The starting design was a 68-residue minibinder whose two helices lay against an aspartate racemase from Bacillota. All structures and outcomes described here were computed, and none was checked by experiment.

Target sequence: MSKKIGILGGMGPMATADLFAEIVRNTPAKTDQEHIHIIVDNYPQIPPRVPAILQGTESPLPMLVESAQRLEAAGADFIIIACNTAHFWLDKIQKTVKVPIHSMIKYTATYIQRHYSYFSGKMLLLASSATIQTNLYQKDFYSLGLNLCLPREQDQEIIELAIKKVKEGYAETNDFIQQLSTILNRYEMEEGIVACIGGCTEIPLLFPYLKTDIAKINPTQLLAIMAVEQAKGIILTNKYPSPKSISGNVS

Starting binder: GLSPEEERELVERRKRELREDVVPAARRLRRALRDADGSPDSRREIAEAITSLEIAIELYRNFVRRYP

Computed backbone of the complex, before any changes:
């Protein structure tokens, strides 16, 4: 019998829906009953994460804990968090529940180490300023010997605006698609990046529309694959994304 | 930006680096096949080695297509 997945979500709701859909898409099932029991807490009232970290505004931690405990009480066997910035509080949340919380960031670093670690190039991190300033990706990448490139301040401002527009519901019509595409191409040339990482859960929603074929690593998709493997006790060896499978097929 | 000469030099360096990255990915696959024992762990290593080789090849091909 499959383990039950708890999704701690609402940060934002579009990204939560995307993670849910990615789990369903990656589940080997011929009938509805072969799918995984997923419990989703889409809780958009959780206070904003970035200003809490950077400016000391209302902490999201009490509601993150409330949500994790609700998912555990509902019968989740493990929890995944549909927000990169929220991983800043992961250790504190984990102390309040007995079920494991699996880190999207740690799993992304492990995936890259296993599939990209032979490469001479760097990975550009596309994330919130809070995620960057708190070293959420850098810590796991450094410990595995991986190269990580961080955007310059001016480029980071564009990334923040693009994220904001996705949270407002604009993916295909996002005003910053061309600017992000230009940034990626410039970093490929000037900094030697070989891939970018969608280190904010809204960024992969833009990937189909970016005007560049630079490899795009989608932590939401990787987390979904890991969650299916954990829930079913299987290995999805033919489901790991490659540059070819990402560029033309997001189903 | 970069001058045309600086860009050309970087393009050629990037092509070499991406091409050279294919070699260790191919070696990983050869080792995985040699060491295969049918276990779930060995099957996973073969699949990861294949994916790693595919990524290395695709990164090279995409770069050359953009910068012939």
């Amino acid at each position: 019998m499959s383990k039950k997945i708890g999704i701690l979500g609402g940060m934002g709701p579009m990204a939560t829906a995307d993670l849910f859909a990615e789990i369903v898409r990656n589940t080997p099932a011929k009938t509805d009953q072969e799918h995984i029991h997923i419990i989703v807490d889409n809780y958009p009232q959780i206070p904003p994460r970035v200003p809490a970290i950077l400016q000391g505004t209302e902490s999201p931690l009490p509601m993150l804990v409330e949500s994790a405990q609700r998912l555990e009480a509902a019968g989740a066997d493990f929890i995944i968090i549909a927000c990169n910035t929220a991983h800043f509080w992961l250790d504190k949340i984990q102390k309040t529940v007995k079920v494991p919380i699996h880190s999207m960031i740690k799993y992304t670093a492990t995936y890259i180490q296993r599939h990209y670690s032979y490469f001479s190039g760097k990975m550009l991190l596309l994330a919130s300023s809070a995620t960057i300033q708190t070293n959420l990706y850098q810590k796991d990448f450094y410990s595995l010997g991986l190269n990580l490139c961080l955007p310059r301040e001016q480029d980071q401002e564009i990334i923040e605006l693009a994220i904001k527009k996705v949270k407002e519901g604009y993916a295909e019509t996002n005003d910053f698609i061309q600017q992000l595409s230009t940034i990626l191409n410039r970093y490929e040339m000037e900094e030697g990046i070989v891939a970018c990482i969608g280190g904010c859960t809204e960024i992969p929603l833009l990937f189909p529309y970016l005007k560049t074929d630079i490899a795009k690593i989608n932590p939401t998709q990787l987390l979904a694959i890991m969650a299916v493997e954990q829930a079913k006790g299987i290995i999805l060896t033919n489901k790991y994304p490659s540059p070819k499978s990402i560029s033309g097929n997001v189903s | 930006g970069l001058s045309p000469e600086e860009e050309r030099e970087l393009v050629e360096r990037r092509k070499r680096e991406l091409r050279e990255d294919v070699v260790p990915a191919a070696r990983r696959l050869r080792r995985a096949l040699r060491d295969a024992d049918g276990s779930p762990d060995s099957r996973r290593e073969i699949a990861e080695a294949i994916t790693s080789l595919e990524i290395a090849i695709e990164l090279y091909r995409n770069f050359v297509r953009r910068y012939p």

On the binder's first helix, Leu10 and Val11 rested on target Met189, Arg14 lay against target Gly192, and Asp21, Pro24 and Arg28 followed the target loop from Tyr118 to Ser120. On the second, Arg44 and Glu48 formed salt bridges with target Glu229 and Arg114, respectively, Ser52 hydrogen-bonded to the backbone of target His115, and Ile55 sat among target Tyr116, Phe119 and Pro243. Near the binder's C terminus, Arg65 paired with target Asp213, and Arg66 with target Glu188 and Asp213.

The first trial changed binder Leu18 to Tyr, on the first helix, and predicted binding was greatly improved. The leucine had only grazed target Val194. The tyrosine packed against that valine and target Glu188, and also hydrogen-bonded to the glutamate. A ring tipped with a hydroxyl seemed well suited to a spot where nonpolar surface adjoined a carboxylate. Nearby, binder Arg14 gained a hydrogen bond to the Glu188 backbone. This design became the template, the one to which further replacements were applied.

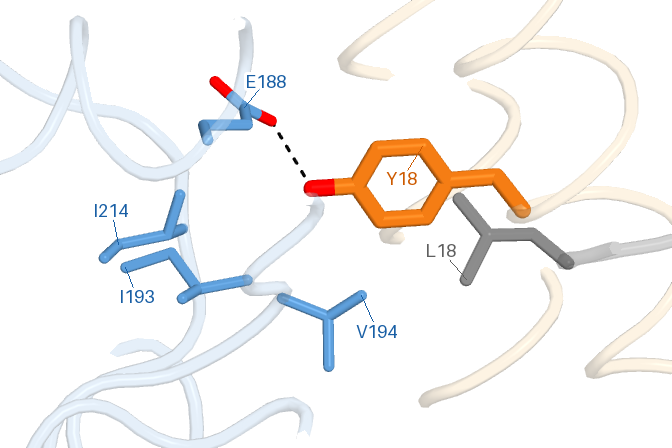
Binder Leu18 to Tyr, with the old side chain gray, the new one orange, and target Glu188, Ile193, Val194 and Ile214 blue. Throughout, dashed lines are the polar contacts of just the one model drawn; the text counts only contacts that most of the models share.

The second trial combined Leu10 to Met, Arg28 to Gln, Glu58 to Phe and Phe63 to Tyr, and was strongly disfavored by the calculation. In the template, binder Leu10 and Phe63 touched target Met189, Arg28 bonded to the backbone of target Arg114 and His115, and Glu58 lay on target Pro243. The variant could not be placed reliably, so I could not tell which of these sites had suffered.

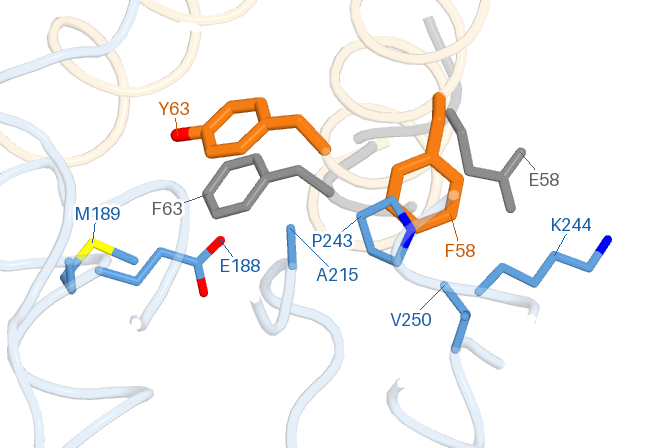
Binder Glu58 to Phe and Phe63 to Tyr, near target Glu188, Met189, Pro243 and Lys244.

Thr51 to Ile, in the binder's second helix, came out behind in the prediction. The threonine had skimmed target Tyr116, Pro241 and Ser242, whereas isoleucine settled against target His115. Meanwhile, the backbone of binder Ser52 lost its hydrogen bond to target Tyr118, and binder Arg44 left target Tyr240. The extra nonpolar bulk may have cost more in the surrounding fit than it earned locally.

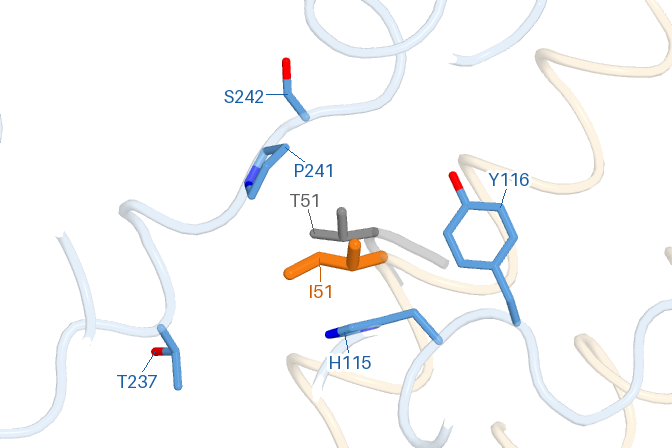
Binder Thr51 to Ile beside target His115, Tyr116, Pro241 and Ser242.

Next came Leu10 to Pro, Asp21 to Thr, Asp41 to Asn and Phe63 to Glu, which together sharply reduced predicted binding. No dependable arrangement of the complex emerged, though chemistry suggested several hazards. Proline tends to disrupt a helix, threonine could not keep binder Asp21's salt bridge to target Lys122, and Glu63 would bring a negative charge close to target Glu188. Binder Asp41 had made no lasting contact.

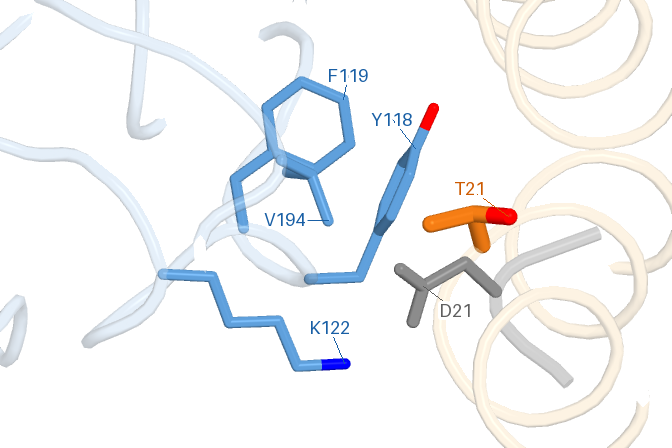
Binder Asp21 to Thr, overlaid on the template's pose, with target Tyr118, Phe119, Lys122 and Val194.

Shortening Glu54 to Asp, on the second helix, was predicted to weaken binding. Either side chain merely brushed target Pro243, so the local contacts did not explain the result. Farther away, binder Asp21 exchanged its salt bridge with target Lys122 for hydrogen bonds to target Ser120.

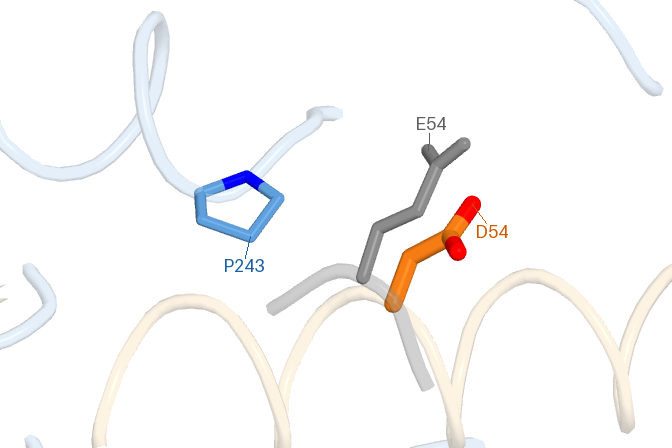
Binder Glu54 to Asp next to target Pro243.

The calculation disfavored Ser52 to Ala in the sixth trial. This second-helix serine had hydrogen-bonded to the backbone of target His115 and to target Tyr118. Alanine touched His115 but made none of those bonds, which suggested that the small hydroxyl was worth more here than simple packing.

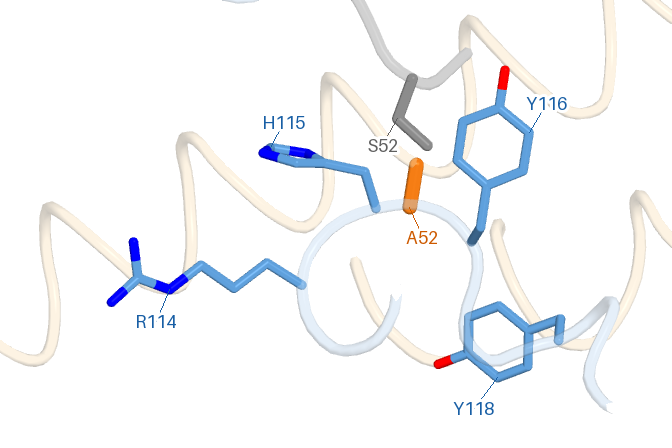
Binder Ser52 to Ala among target Arg114, His115, Tyr116 and Tyr118.

With Glu17 to Phe, Asp21 to Glu, Arg28 to Val and Glu58 to Arg, the design came out far behind in the prediction. Its position on the target was too uncertain to read new contacts. Valine could not reproduce the side-chain hydrogen bonds from binder Arg28 to the target backbone, a plausible cost, but the group also reversed the charge at binder position 58 and put a ring at position 17, which had not engaged the target.

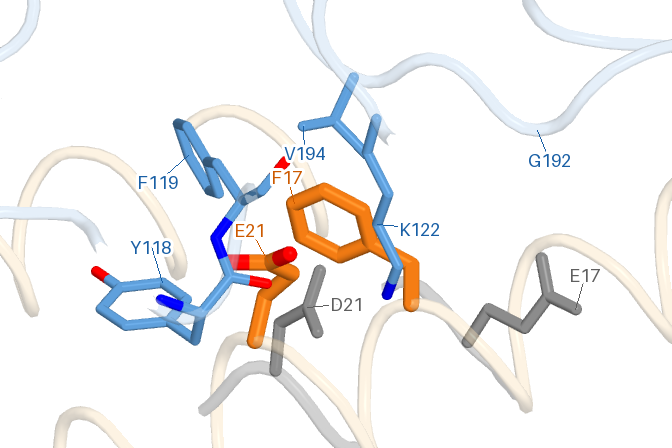
Binder Asp21 to Glu and Glu17 to Phe, overlaid on the template's pose, with target Tyr118, Phe119, Lys122 and Gly192.

Glu7 to Phe, early in the first helix, reduced predicted binding. The glutamate had no regular partner, and the new ring found target Met189, ordinarily a good match for an aromatic group. Elsewhere, however, binder Asp21 traded target Lys122 for Ser120, and binder Ala25 and Arg44 lost their packing on target Tyr118 and Tyr240. An added hydrophobic contact did not ensure a better interface overall.

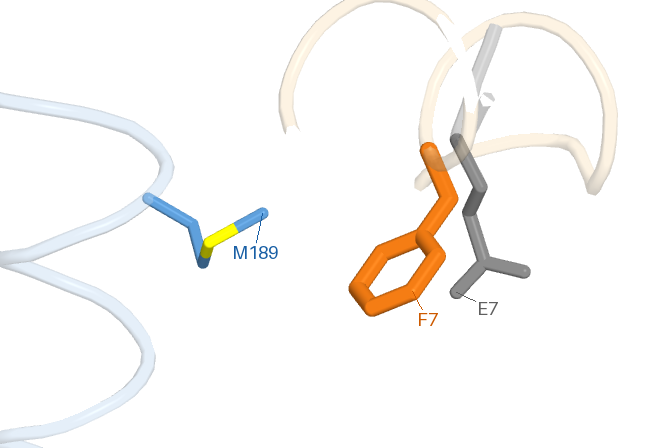
Binder Glu7 to Phe beside target Met189.

The ninth trial made Asp21 to Glu, Ala47 to Leu, Glu58 to Asp and Asn62 to Asp, a set disfavored by the calculation. Binder Glu21 lay on target Tyr118 and Phe119 without the former salt bridge to Lys122, and the shorter Asp58 gave up packing on target Pro243. Binder Leu47 reached target Thr237 and Asp62 paired with target Lys244, but these gains apparently fell short of the losses, which included binder Tyr18's packing against target Glu188.

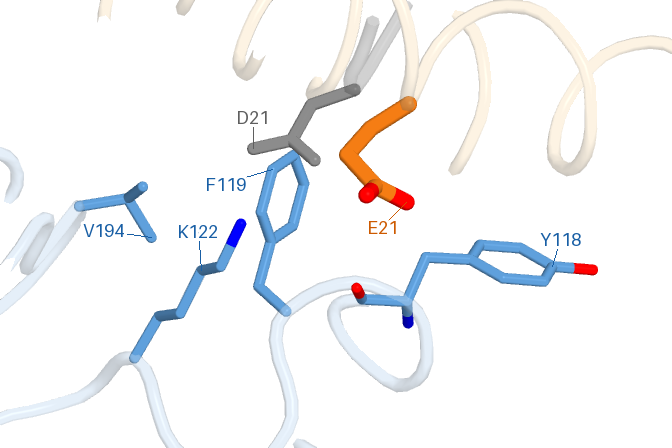
Binder Asp21 to Glu with target Tyr118, Phe119, Lys122 and Val194.

Tyr18 to Leu, Asp35 to Asn, Ile55 to Tyr and Ile57 to Leu were together predicted to weaken binding severely. No trustworthy placement was found. The set removed binder Tyr18's hydrogen bond to target Glu188 and enlarged binder Ile55, which had fitted against target Tyr116, Ser242 and Pro243. Crowding there was possible, though untested on its own. Binder positions 35 and 57 had stood clear of the target.

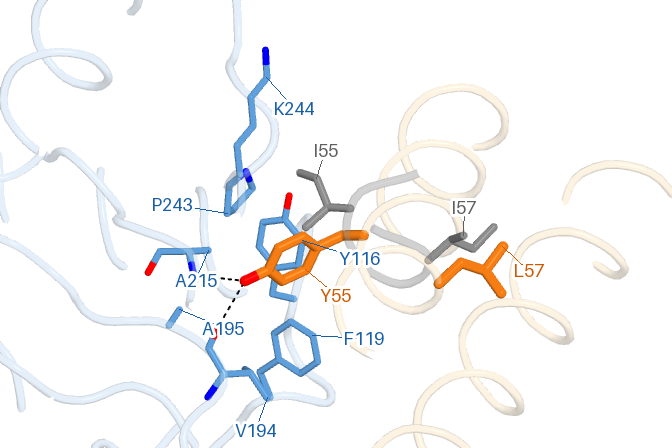
Binder Ile55 to Tyr and Ile57 to Leu, with target Tyr116, Phe119, Pro243 and Lys244.

The eleventh trial introduced Leu2 to Tyr, Glu7 to Phe, Ala25 to Ser and Glu48 to Asp, and came out ahead in the prediction. In the binder's N-terminal loop, Tyr2 packed against and hydrogen-bonded to target Glu190, where leucine had held nothing. Binder Phe7 again met target Met189, Ser25 eased away from target Tyr118, and Asp48 kept the salt bridge to target Arg114 while packing on it and His115. Phe7 had fallen behind alone, so the benefit presumably came from its companions or from the combination. All four replacements entered the template.

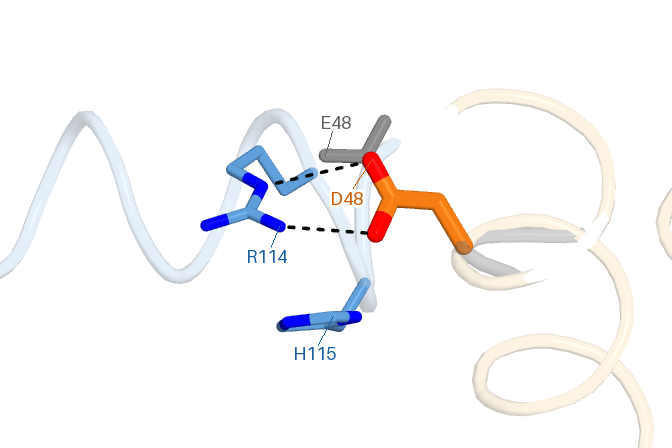
Binder Glu48 to Asp at target Arg114 and His115, with the earlier binder overlaid on the new pose.

On this template, reverting Tyr18 to Leu reduced predicted binding. Leucine made only glancing contact with target Phe119 and Val194, and the hydrogen bond to target Glu188 disappeared, as did binder Arg14's bond to the backbone of target Ile193. Tyrosine was thus preferred in both backgrounds, probably for its reach and its hydroxyl.

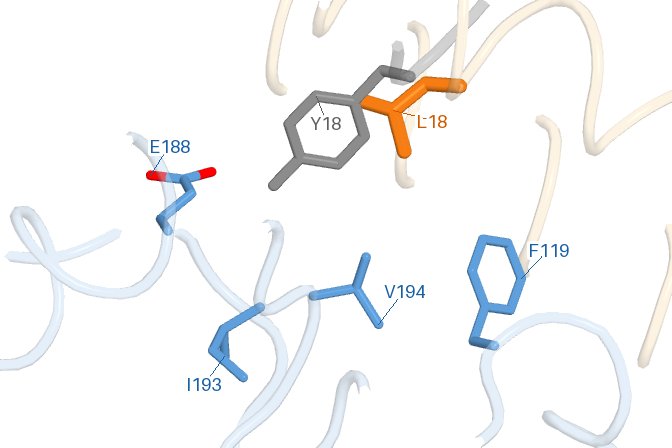
Binder Tyr18 to Leu among target Phe119, Glu188, Ile193 and Val194.

Ser52 to Ala was then tried on the same template and came out behind in the prediction. Both residues packed against target His115, but only serine bonded to its backbone, and no other contact changed. This was fairly clean evidence that the hydrogen bond mattered.

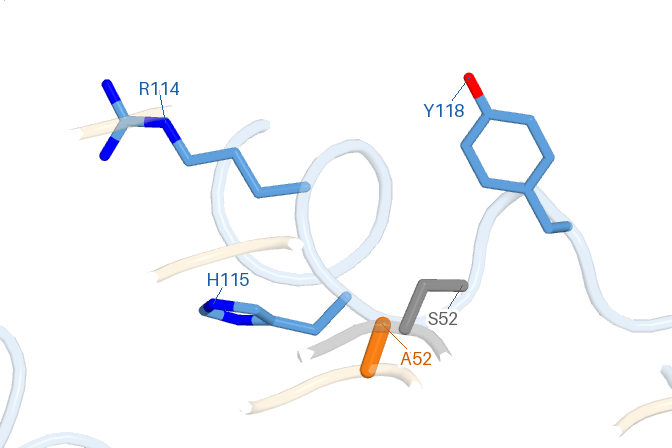
Binder Ser52 to Ala with target Arg114, His115 and Tyr118.

Changing Arg66 to Asn, at the end of the second helix, left predicted binding essentially unchanged. The salt bridge to target Glu188 gave way to a hydrogen bond with target Asp213, and binder Arg65 picked up a salt bridge to that same aspartate. One set of polar contacts seemed to stand in for another, and the template kept Arg66.

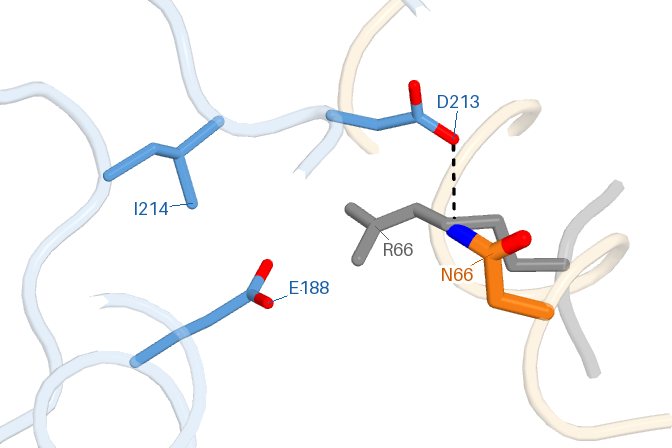
Binder Arg66 to Asn near target Glu188, Asp213 and Ile214.

Glu58 to Thr, on the second helix, was favored by the calculation. Both side chains lay against target Pro243 and Lys244, so the contacts offered no clear reason. Elsewhere, binder Arg44 gained packing on target Arg114, while binder Leu59 lost it on target Phe119. A compact, uncharged side chain may simply have sat more comfortably against the proline. Thr58 was carried into the template.

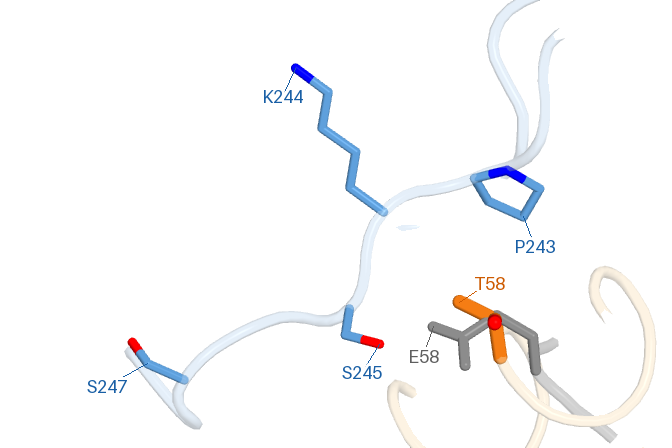
Binder Glu58 to Thr alongside target Pro243, Lys244, Ser245 and Ser247.

The sixteenth trial returned to Glu54 to Asp, and predicted binding stayed about the same. Aspartate hydrogen-bonded to target Ser242, which the glutamate had hardly reached. Such a bond may only repay the cost of displacing water. The shorter acid had helped in neither background, and Glu54 stayed.

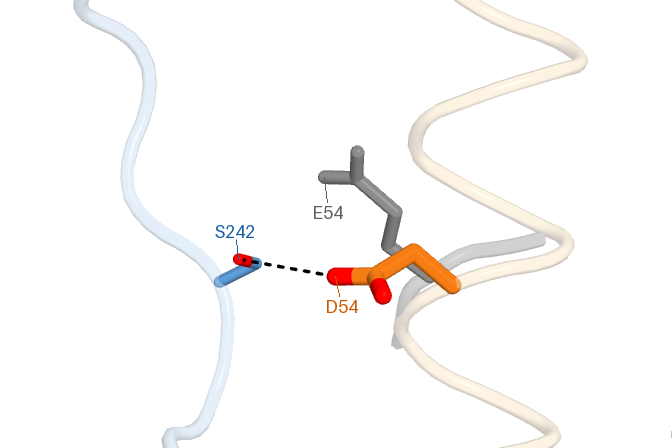
Binder Glu54 to Asp beside target Ser242.

Arg66 to Gly greatly reduced predicted binding. The arginine had formed salt bridges with target Glu188 and Asp213, whereas glycine held no contact. The binder shifted, and at the other end of the helix Arg44 lost target Glu229 and Ile235, and Ala47 lost target Thr237. Since asparagine had been tolerated, charge alone was an unlikely explanation. More probably, glycine both removed the polar attachment and loosened the helix.

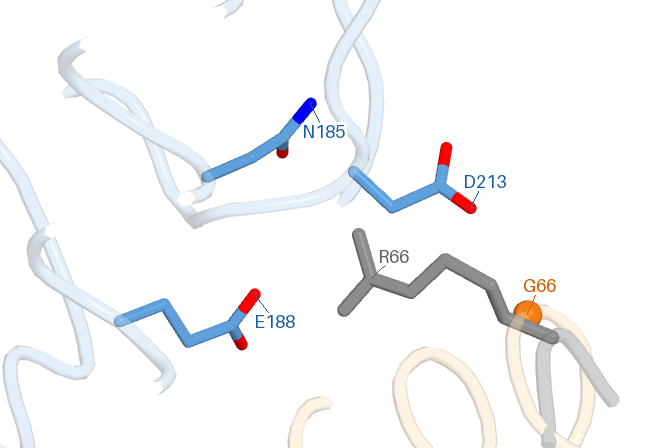
Binder Arg66 to Gly with target Asn185, Glu188 and Asp213.

The combination of Arg14 to Phe, Tyr18 to Leu, Asp21 to Asn and Ile55 to Phe was heavily disfavored by the calculation. It yielded no convincing complex to inspect. Phenylalanine could not supply binder Arg14's hydrogen bonds to the backbone of target Glu188 and Ile193, and leucine lacked the Tyr18 hydroxyl. Binder Asp21's bonds to target Ser120 and Ile55's fit against target Tyr116 and Phe119 were also at risk, so no single cause could be assigned.

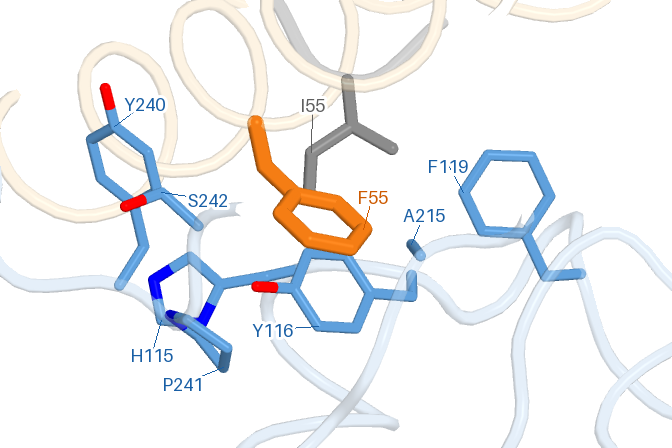
Binder Ile55 to Phe among target His115, Tyr116, Phe119 and Ser242.

The best design overall carried Leu2 to Tyr, Glu7 to Phe, Leu18 to Tyr, Ala25 to Ser, Glu48 to Asp and Glu58 to Thr. It came out far ahead of the start in the prediction, with a confidently modelled interface.

Final binder: GYSPEEFRELVERRKREYREDVVPSARRLRRALRDADGSPDSRREIADAITSLEIAITLYRNFVRRYP

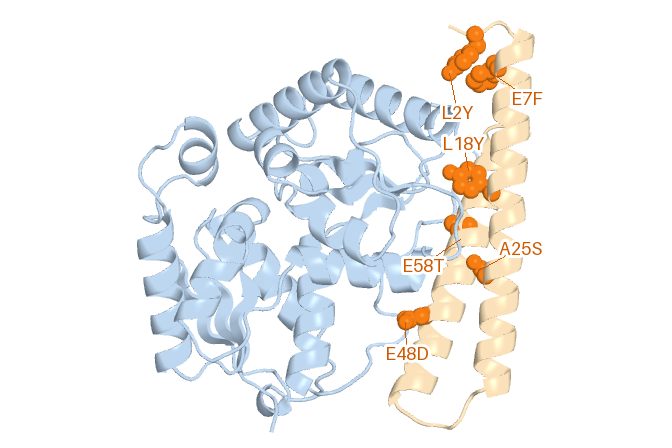
The final complex, with the target pale blue, the binder pale orange and side chains that differ from the start as orange spheres.

Against this target, the predictions favored nonpolar packing secured by well-placed hydrogen bonds. The best-supported binder choices were tyrosine at 18, spanning target Glu188 and Val194, serine at 52 for the target His115 backbone, and a polar side chain at 66, arginine or asparagine, facing the acidic patch of target Glu188 and Asp213. At binder position 58, threonine was preferred to glutamate against target Pro243. Binder Tyr2 on target Glu190 and Asp48 on target Arg114 were favored only as part of a group.

The modelled interface also rested on binder Leu10, Val11 and Phe63 around target Met189, on the aliphatic Ile55 between target Tyr116, Phe119 and Pro243, and on hydrogen bonds from binder Arg14, Asp21 and Arg28 to the target backbone, although none of these was varied alone. The predictions argued against leucine at binder position 18, isoleucine at 51, alanine at 52 and especially glycine at 66. More tentatively, they argued against aromatic rings at 55, and against gaining a new contact at the expense of established ones.